The starting design was a 63-residue minibinder with three helices, set against a vertebrate peptidase M13 C-terminal domain-containing protein.

Target sequence: GRKYDKHGNLHQWWSNTSIARFSEKSQCMIEQYNNYYWKEAQLPLKGKRTLGENIADSGGVREAFRAYRKWIKDSRGGQEEPLLPGLNLTHNQLFFISYAHVRCQAHRPGEARQMVLVGAHSPPEFRVLGSMSNFPEFARAFQCAEGTTMNRGQAGVPRLV

Starting binder sequence: NATEIFIRILRKIIESSKPDSSAIQLLKRGLKELEEVKGDEEEAEKRRKEVLKILKYEVFFGN

The predicted pose of the binder on its target:
Amino acid sequence: GRKYDKHGNLHQWWSNTSIARFSEKSQCMIEQYNNYYWKEAQLPLKGKRTLGENIADSGGVREAFRAYRKWIKDSRGGQEEPLLPGLNLTHNQLFFISYAHVRCQAHRPGEARQMVLVGAHSPPEFRVLGSMSNFPEFARAFQCAEGTTMNRGQAGVPRLV
Amino acid sequence: NATEIFIRILRKIIESSKPDSSAIQLLKRGLKELEEVKGDEEEAEKRRKEVLKILKYEVFFGN
Repeated sequence: GRKYDKHGNLHQWWSNTSIARFSEKSQCMIEQYNNYYWKEAQLPLKGKRTLGENIADSGGVREAFRAYRKWIKDSRGGQEEPLLPGLNLTHNQLFFISYAHVRCQAHRPGEARQMVLVGAHSPPEFRVLGSMSNFPEFARAFQCAEGTTMNRGQAGVPRLV
Repeated sequence: NATEIFIRILRKIIESSKPDSSAIQLLKRGLKELEEVKGDEEEAEKRRKEVLKILKYEVFFGN
């Protein structure tokens, strides 16, 4: 946020470093989504067109994860490991798989090409891949090496938004 | 179509994750089952829900 003080001077409560980091991460996110290719449309995405919604998707997965962790804390004592011997997924891993599944069931009728060319949102596949690949808790849950498809590292914007 | 998208997402998660973990082996089995019904969206939807139900059951009600 920025405000003018009573003398008309710009009163910036965001540091210049924070503004620069947000701009860098926004540009990285644009490039990230530009490099996604959607098979159904036979087109790469237009990351600048969808940037605002892609940022919102990153915040959305973070808030959903926070709510899920609160539910576990209130209901199951906050355990991070499998609850019983033989279980193959942690709670966090299950959260992310379920999150992906729910988004794939979202109904998006219409033409795939038009979604890419004029849509405000990324196609469902990349709403999931993009948001999770920029979320450090996802990479932690699956132990993804930095720089892989699902752990973009410094491209994360959610810290500032 | 939704099943194909989910298959591609699972594949990316598996490829980026630490190999040979119990979690990744479970995801690979689910992926294999979904690949078998790819192209039959009605059956694939049933199978996706069954796979996810089993995953949730293992976490909450399994051993």

All structures and binding effects described here were computed, not measured.

The binder's first helix lay along target residues A100, H101, C104, E125, L129, F138 and F142. Its second helix met the target's N88, L89 and I97, while its third helix and tail reached H101, L89 and L94. Each variant was compared with its parent, the best design up to that point. Replacements always refer to binder positions.

## Variant 1: positions 2 and 23

A to N at position 2 was paired with A to S at position 23. A2 had grazed target C104, and A23 had shared a backbone hydrogen bond with target N88. Predicted affinity was neither gained nor lost, and the parent stayed. N2 hydrogen-bonded to the target's A106 backbone, and S23 to its N88 backbone and Q93, apparently for no net benefit.

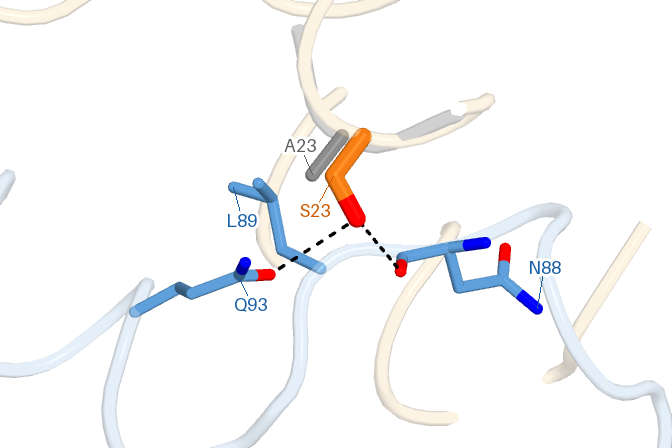
A to S at position 23 near target N88, L89 and Q93, with the old side chain gray, the new one orange and target residues blue. Throughout, dashed lines are the polar contacts of just the one model drawn; the discussion ignores those that don't recur across predictions.

## Variant 2: position 5

I to H at position 5 replaced a side chain resting on target C104 and E125. With histidine installed, the design was predicted to be an inferior binder. H5 kept C104 and hydrogen-bonded to the target's Q105 backbone but left E125, suggesting that a polar bond could not replace the lost packing.

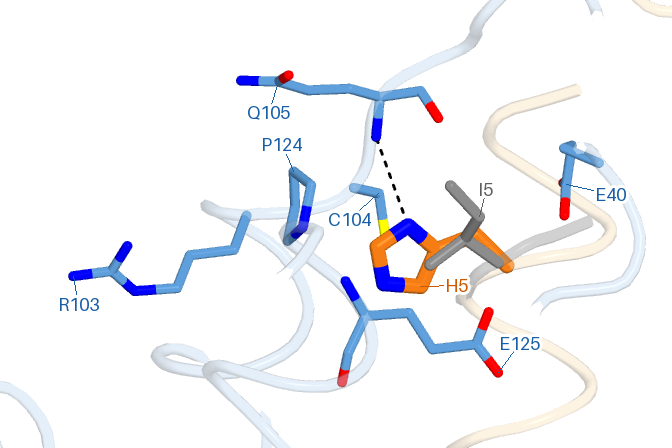
I to H at position 5, with target C104, Q105 and E125.

## Variant 3: position 6

F to L at position 6 removed a ring lying against target A100, H101 and C104. After the replacement, computed affinity was lower. L6 reached only C104, probably because leucine lacked the ring's length and flat face.

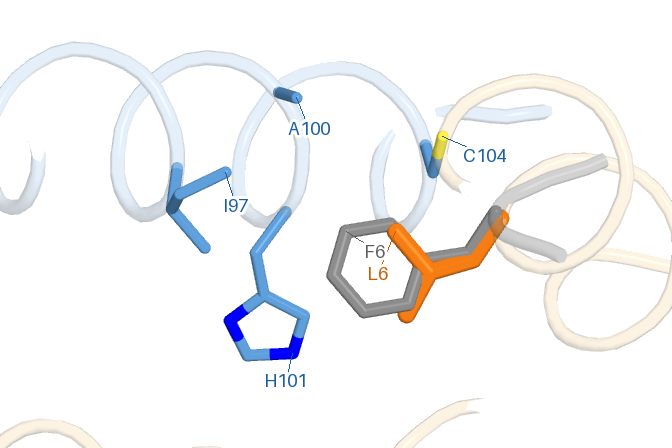
F to L at position 6, with target A100, H101 and C104.

## Variant 4: position 17

S to V at position 17 changed a loop residue touching target F142. Versus the parent, this variant was probably the weaker binder. V17 still touched F142, but the pose shifted and binder K18 lost its backbone hydrogen bond to that residue, with new contacts forming around target A145 and T148. The branched side chain may have suited the loop poorly.

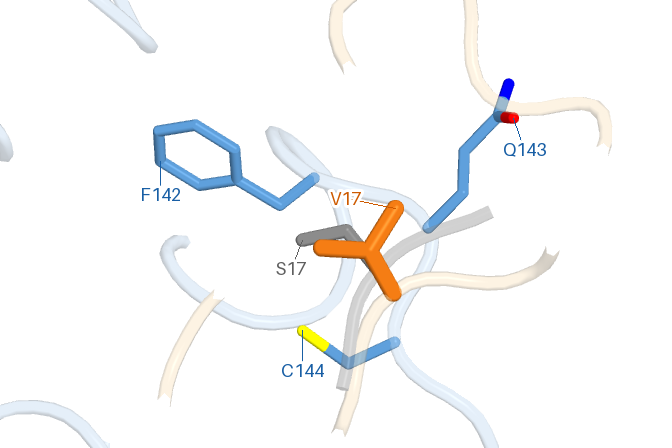
S to V at position 17, with target F142, Q143 and C144.

## Variant 5: position 5

I to M at position 5 again replaced the isoleucine on target C104 and E125. The modelled outcome for target engagement was an improvement, and this variant became the parent. M5 kept both contacts and added target P124. Its longer, flexible, nonpolar chain likely filled the site better than isoleucine or histidine.

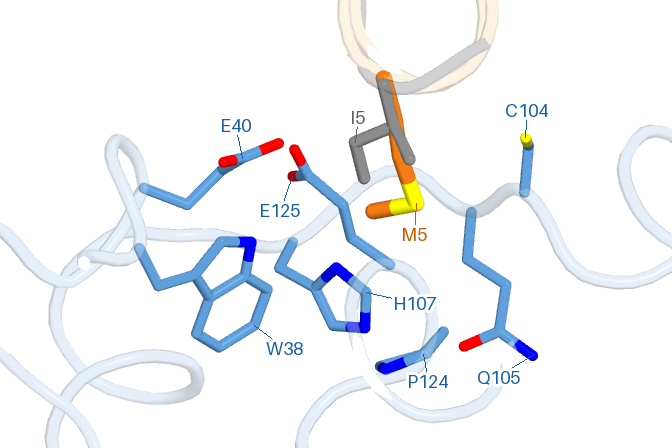
I to M at position 5, with target C104, P124 and E125.

## Variant 6: position 62

G to N at position 62 altered a tail residue with no lasting target contact. The replacement was expected to leave affinity intact, and was not kept. N62 also stayed clear of the target, and the loss of binder contacts from L55 and V59 had little apparent effect.

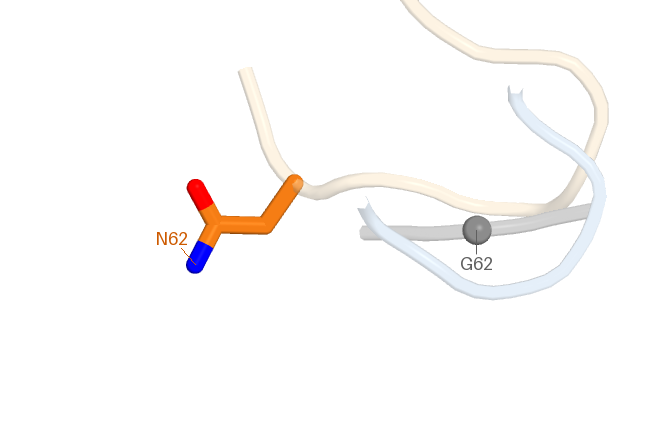
G to N at position 62, with the old binder overlaid on the new pose and no target residue close enough to show.

## Variant 7: position 2

A to S at position 2 changed a residue sitting against target C104 and Q105. Predicted affinity was essentially unchanged, so alanine stayed. S2 touched the same residues, and its hydroxyl seemed to add nothing.

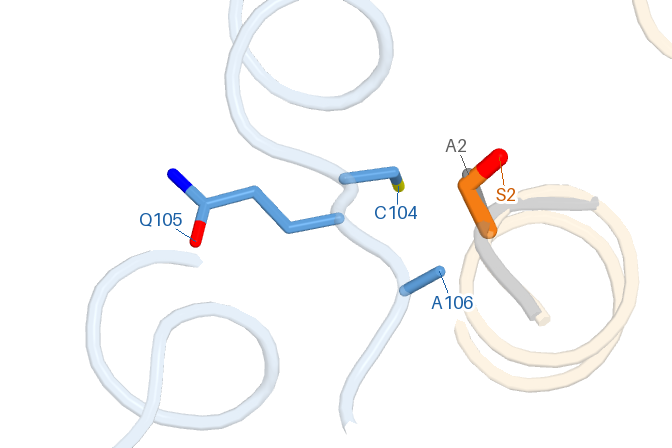
A to S at position 2, with target C104, Q105 and A106.

## Variant 8: position 6

F to V at position 6 took away the ring contacting target A100, H101 and C104. With valine installed, the design was predicted to be a far inferior binder. V6 touched only C104, and binder R48 lost its hydrogen bond to target H101. The cost grew from leucine to valine, which suggested that this site needed bulk.

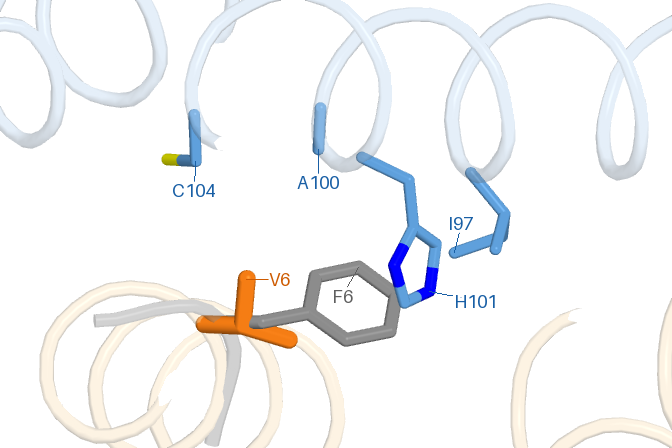
F to V at position 6, with target A100, H101 and C104.

## Variant 9: position 13

I to A at position 13 shortened a side chain nestled against target M132, F138 and F142. Afterwards, computed affinity was much lower. A13 only brushed target F138 and M150, probably leaving a key hydrophobic patch unfilled.

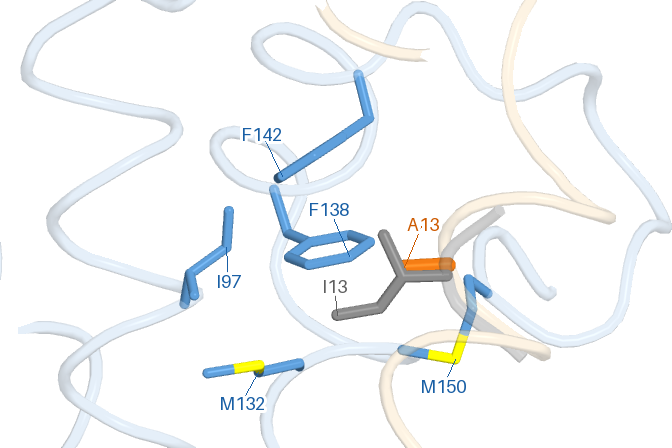
I to A at position 13, with target M132, F138 and F142.

## Variant 10: position 26

L to I at position 26 changed a second-helix residue resting on target L89. The variant was probably as good a binder as the parent, which was retained. I26 spread across target L87, N88 and L89, but the wider contact brought no evident gain.

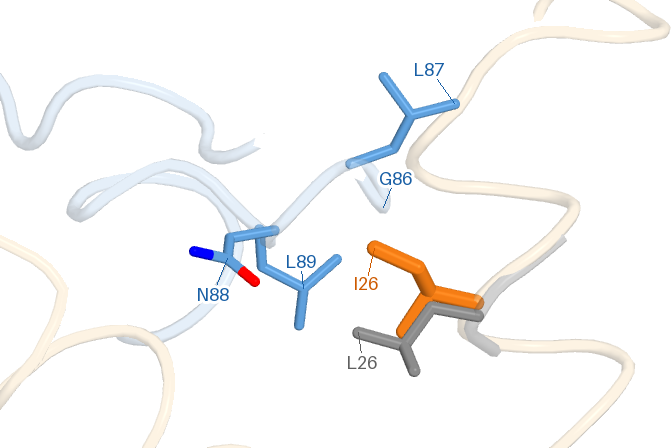
L to I at position 26, with target L87, N88 and L89.

## Variant 11: position 26

L to S at position 26 put a small polar residue in place of the leucine on target L89. The modelled outcome was no real change, and leucine stayed. S26 hydrogen-bonded to the target's L87 backbone, and the pose shifted, bringing binder L52 onto target I97. Together with the isoleucine result, this suggested a tolerant position.

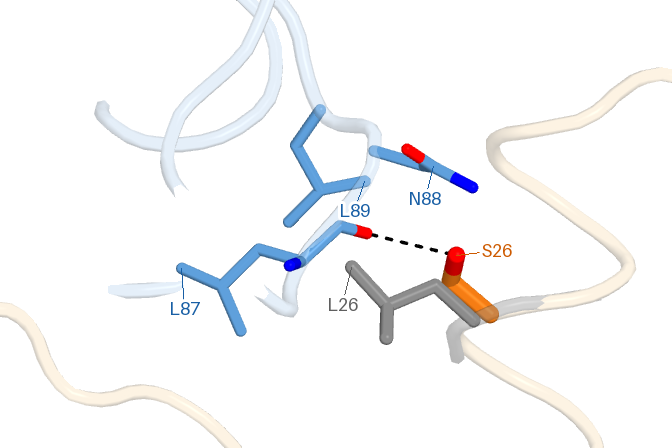
L to S at position 26, with target L87, N88 and L89.

## Variant 12: positions 2 and 16

A to S at position 2 was combined with S to G at position 16. A2 had touched target C104 and Q105, while S16 had leaned on target M150 and hydrogen-bonded to its backbone. The pair was expected to leave affinity about the same, and was not kept. S2 preserved its contacts, but G16 lost the hydrogen bond, which therefore seemed dispensable.

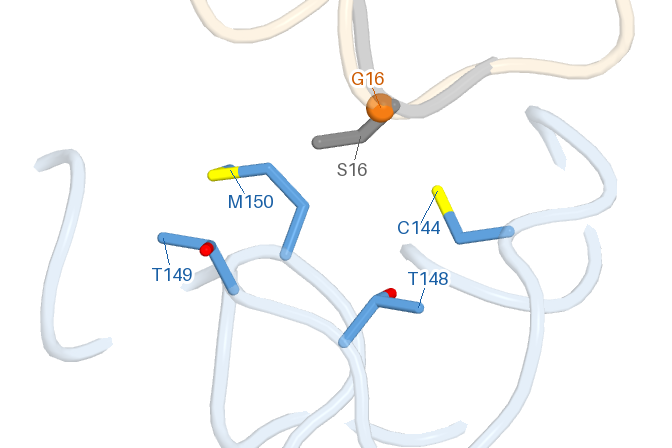
S to G at position 16, with target C144, T148 and M150.

## Variant 13: position 58

E to N at position 58 changed a tail residue that skimmed target L87 and N88. As a result, predicted affinity rose, and this variant became the parent. N58 made only faint contact with those residues and target P82, L83 and L84, while binder Q25 settled onto L87. Removing a charge beside this largely nonpolar loop may have helped, though the contacts alone explained little.

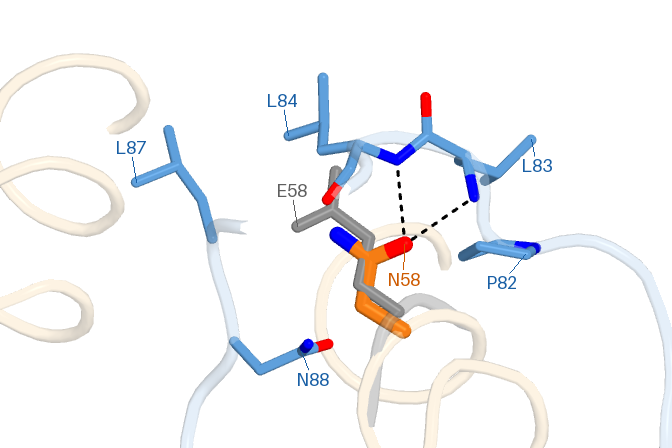
E to N at position 58, with target P82, L83, L84, L87 and N88.

## Variant 14: position 23

A to V at position 23 enlarged a residue in light contact with target N88, L89 and Q93. With valine installed, the design was predicted to be an inferior binder. V23 pressed against L89 and Q93, but binder Q25 came away from target L87, and binder L27 from L89. Serine had been tolerated in an earlier pair, so valine's branched bulk may have displaced its neighbors.

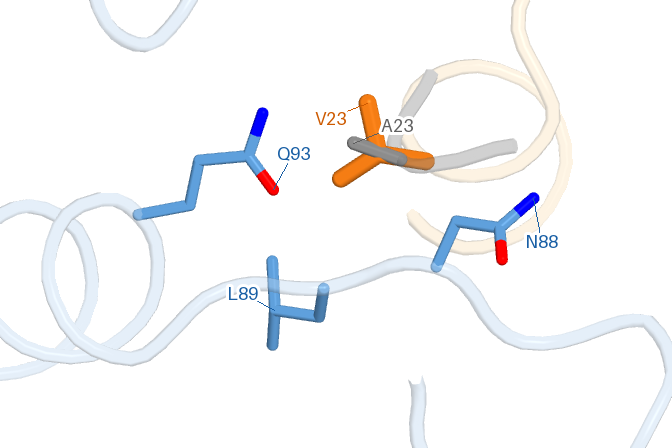
A to V at position 23, with target N88, L89 and Q93.

## Variant 15: position 52

L to F at position 52 changed a third-helix residue touching target H101. After the replacement, computed affinity was higher, and the variant became the parent. F52 covered target I97 and S98 as well as H101, its broad ring likely burying more of that helix.

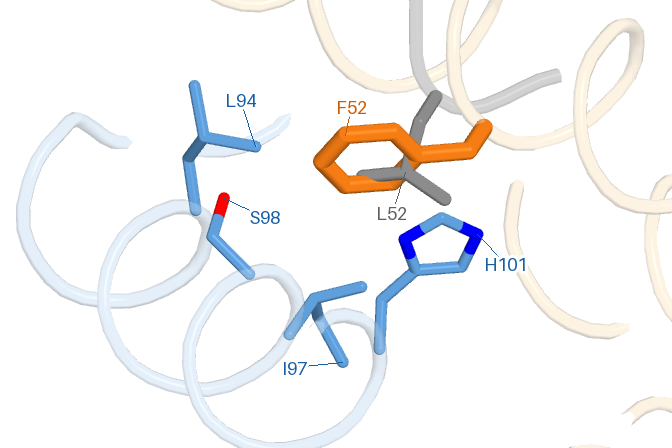
L to F at position 52, with target I97, S98 and H101.

## Variant 16: positions 1 and 55

N to S at position 1 came with L to F at position 55. N1 had grazed target E40, Q105 and A106, and L55 had rested on target L89. Versus the parent, this variant was probably the stronger binder, and both replacements were carried forward. S1 kept the same faint contacts, while F55 lay on target I97. Aromatic packing there was a plausible cause, but neither replacement was tried alone.

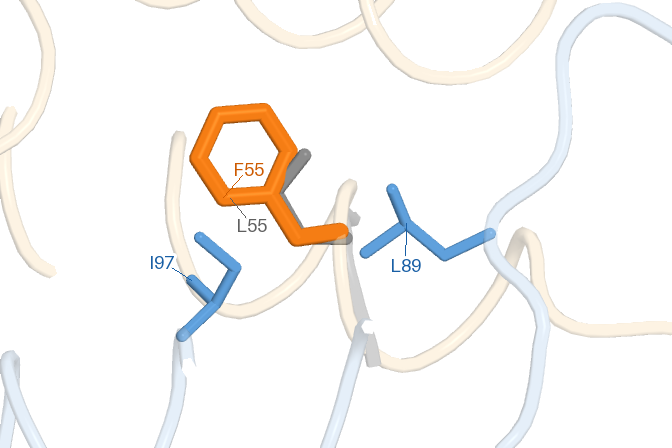
L to F at position 55, with target L89 and I97.

## Variant 17: position 54

I to R at position 54 changed a third-helix residue with no persistent target contact. The replacement was expected to lower affinity sharply. R54 made no lasting contact either, yet binder Q25 and L26 both left target L87, and L26 also left L89. The cause was unclear, although isoleucine may have helped hold the binder's helices in place.

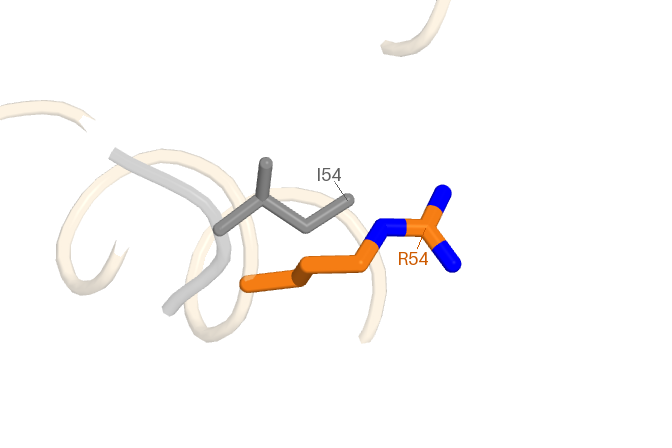
I to R at position 54, with the old binder overlaid on the new pose and no target residue close enough to show.

## The final design and the target's preferences

Variant 16 was the best overall, predicted to bind far better than the starting design, with a confidently modelled interface. It carried N to S at position 1, I to M at 5, L to F at 52 and 55, and E to N at 58.

Final binder sequence: SATEMFIRILRKIIESSKPDSSAIQLLKRGLKELEEVKGDEEEAEKRRKEVFKIFKYNVFFGN

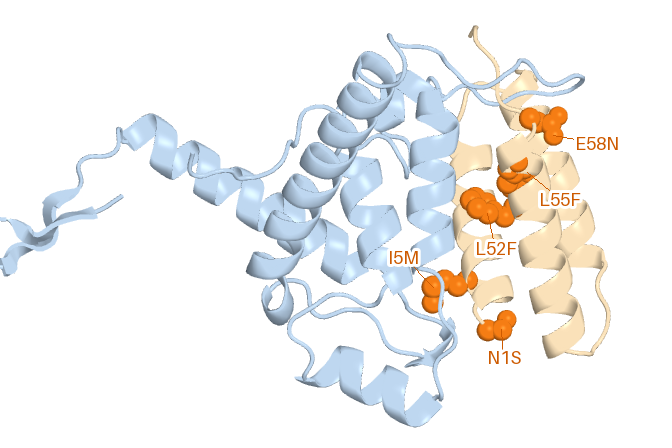
The final complex, with the target pale blue, the binder pale orange and side chains that differ from the start as orange spheres.

The predictions favored large nonpolar side chains at the heart of the interface. On the first helix, these were methionine at position 5 against target C104, P124 and E125, phenylalanine at 6 against H101 and C104, and isoleucine at 13 against M132, F138 and F142. On the third helix, they favored phenylalanine at 52 over target I97, S98 and H101, and possibly another at 55. Asparagine was preferred to glutamate at 58. Binder R8 formed salt bridges with target E40 and E125, but their worth was untested.

Positions 2, 16, 26 and 62 tolerated the replacements tried, and new hydrogen bonds brought no clear predicted gain. The predictions argued against shrinking positions 6 or 13, histidine at 5, valine at 17 or 23, and arginine at 54, even though that last position lay away from the target.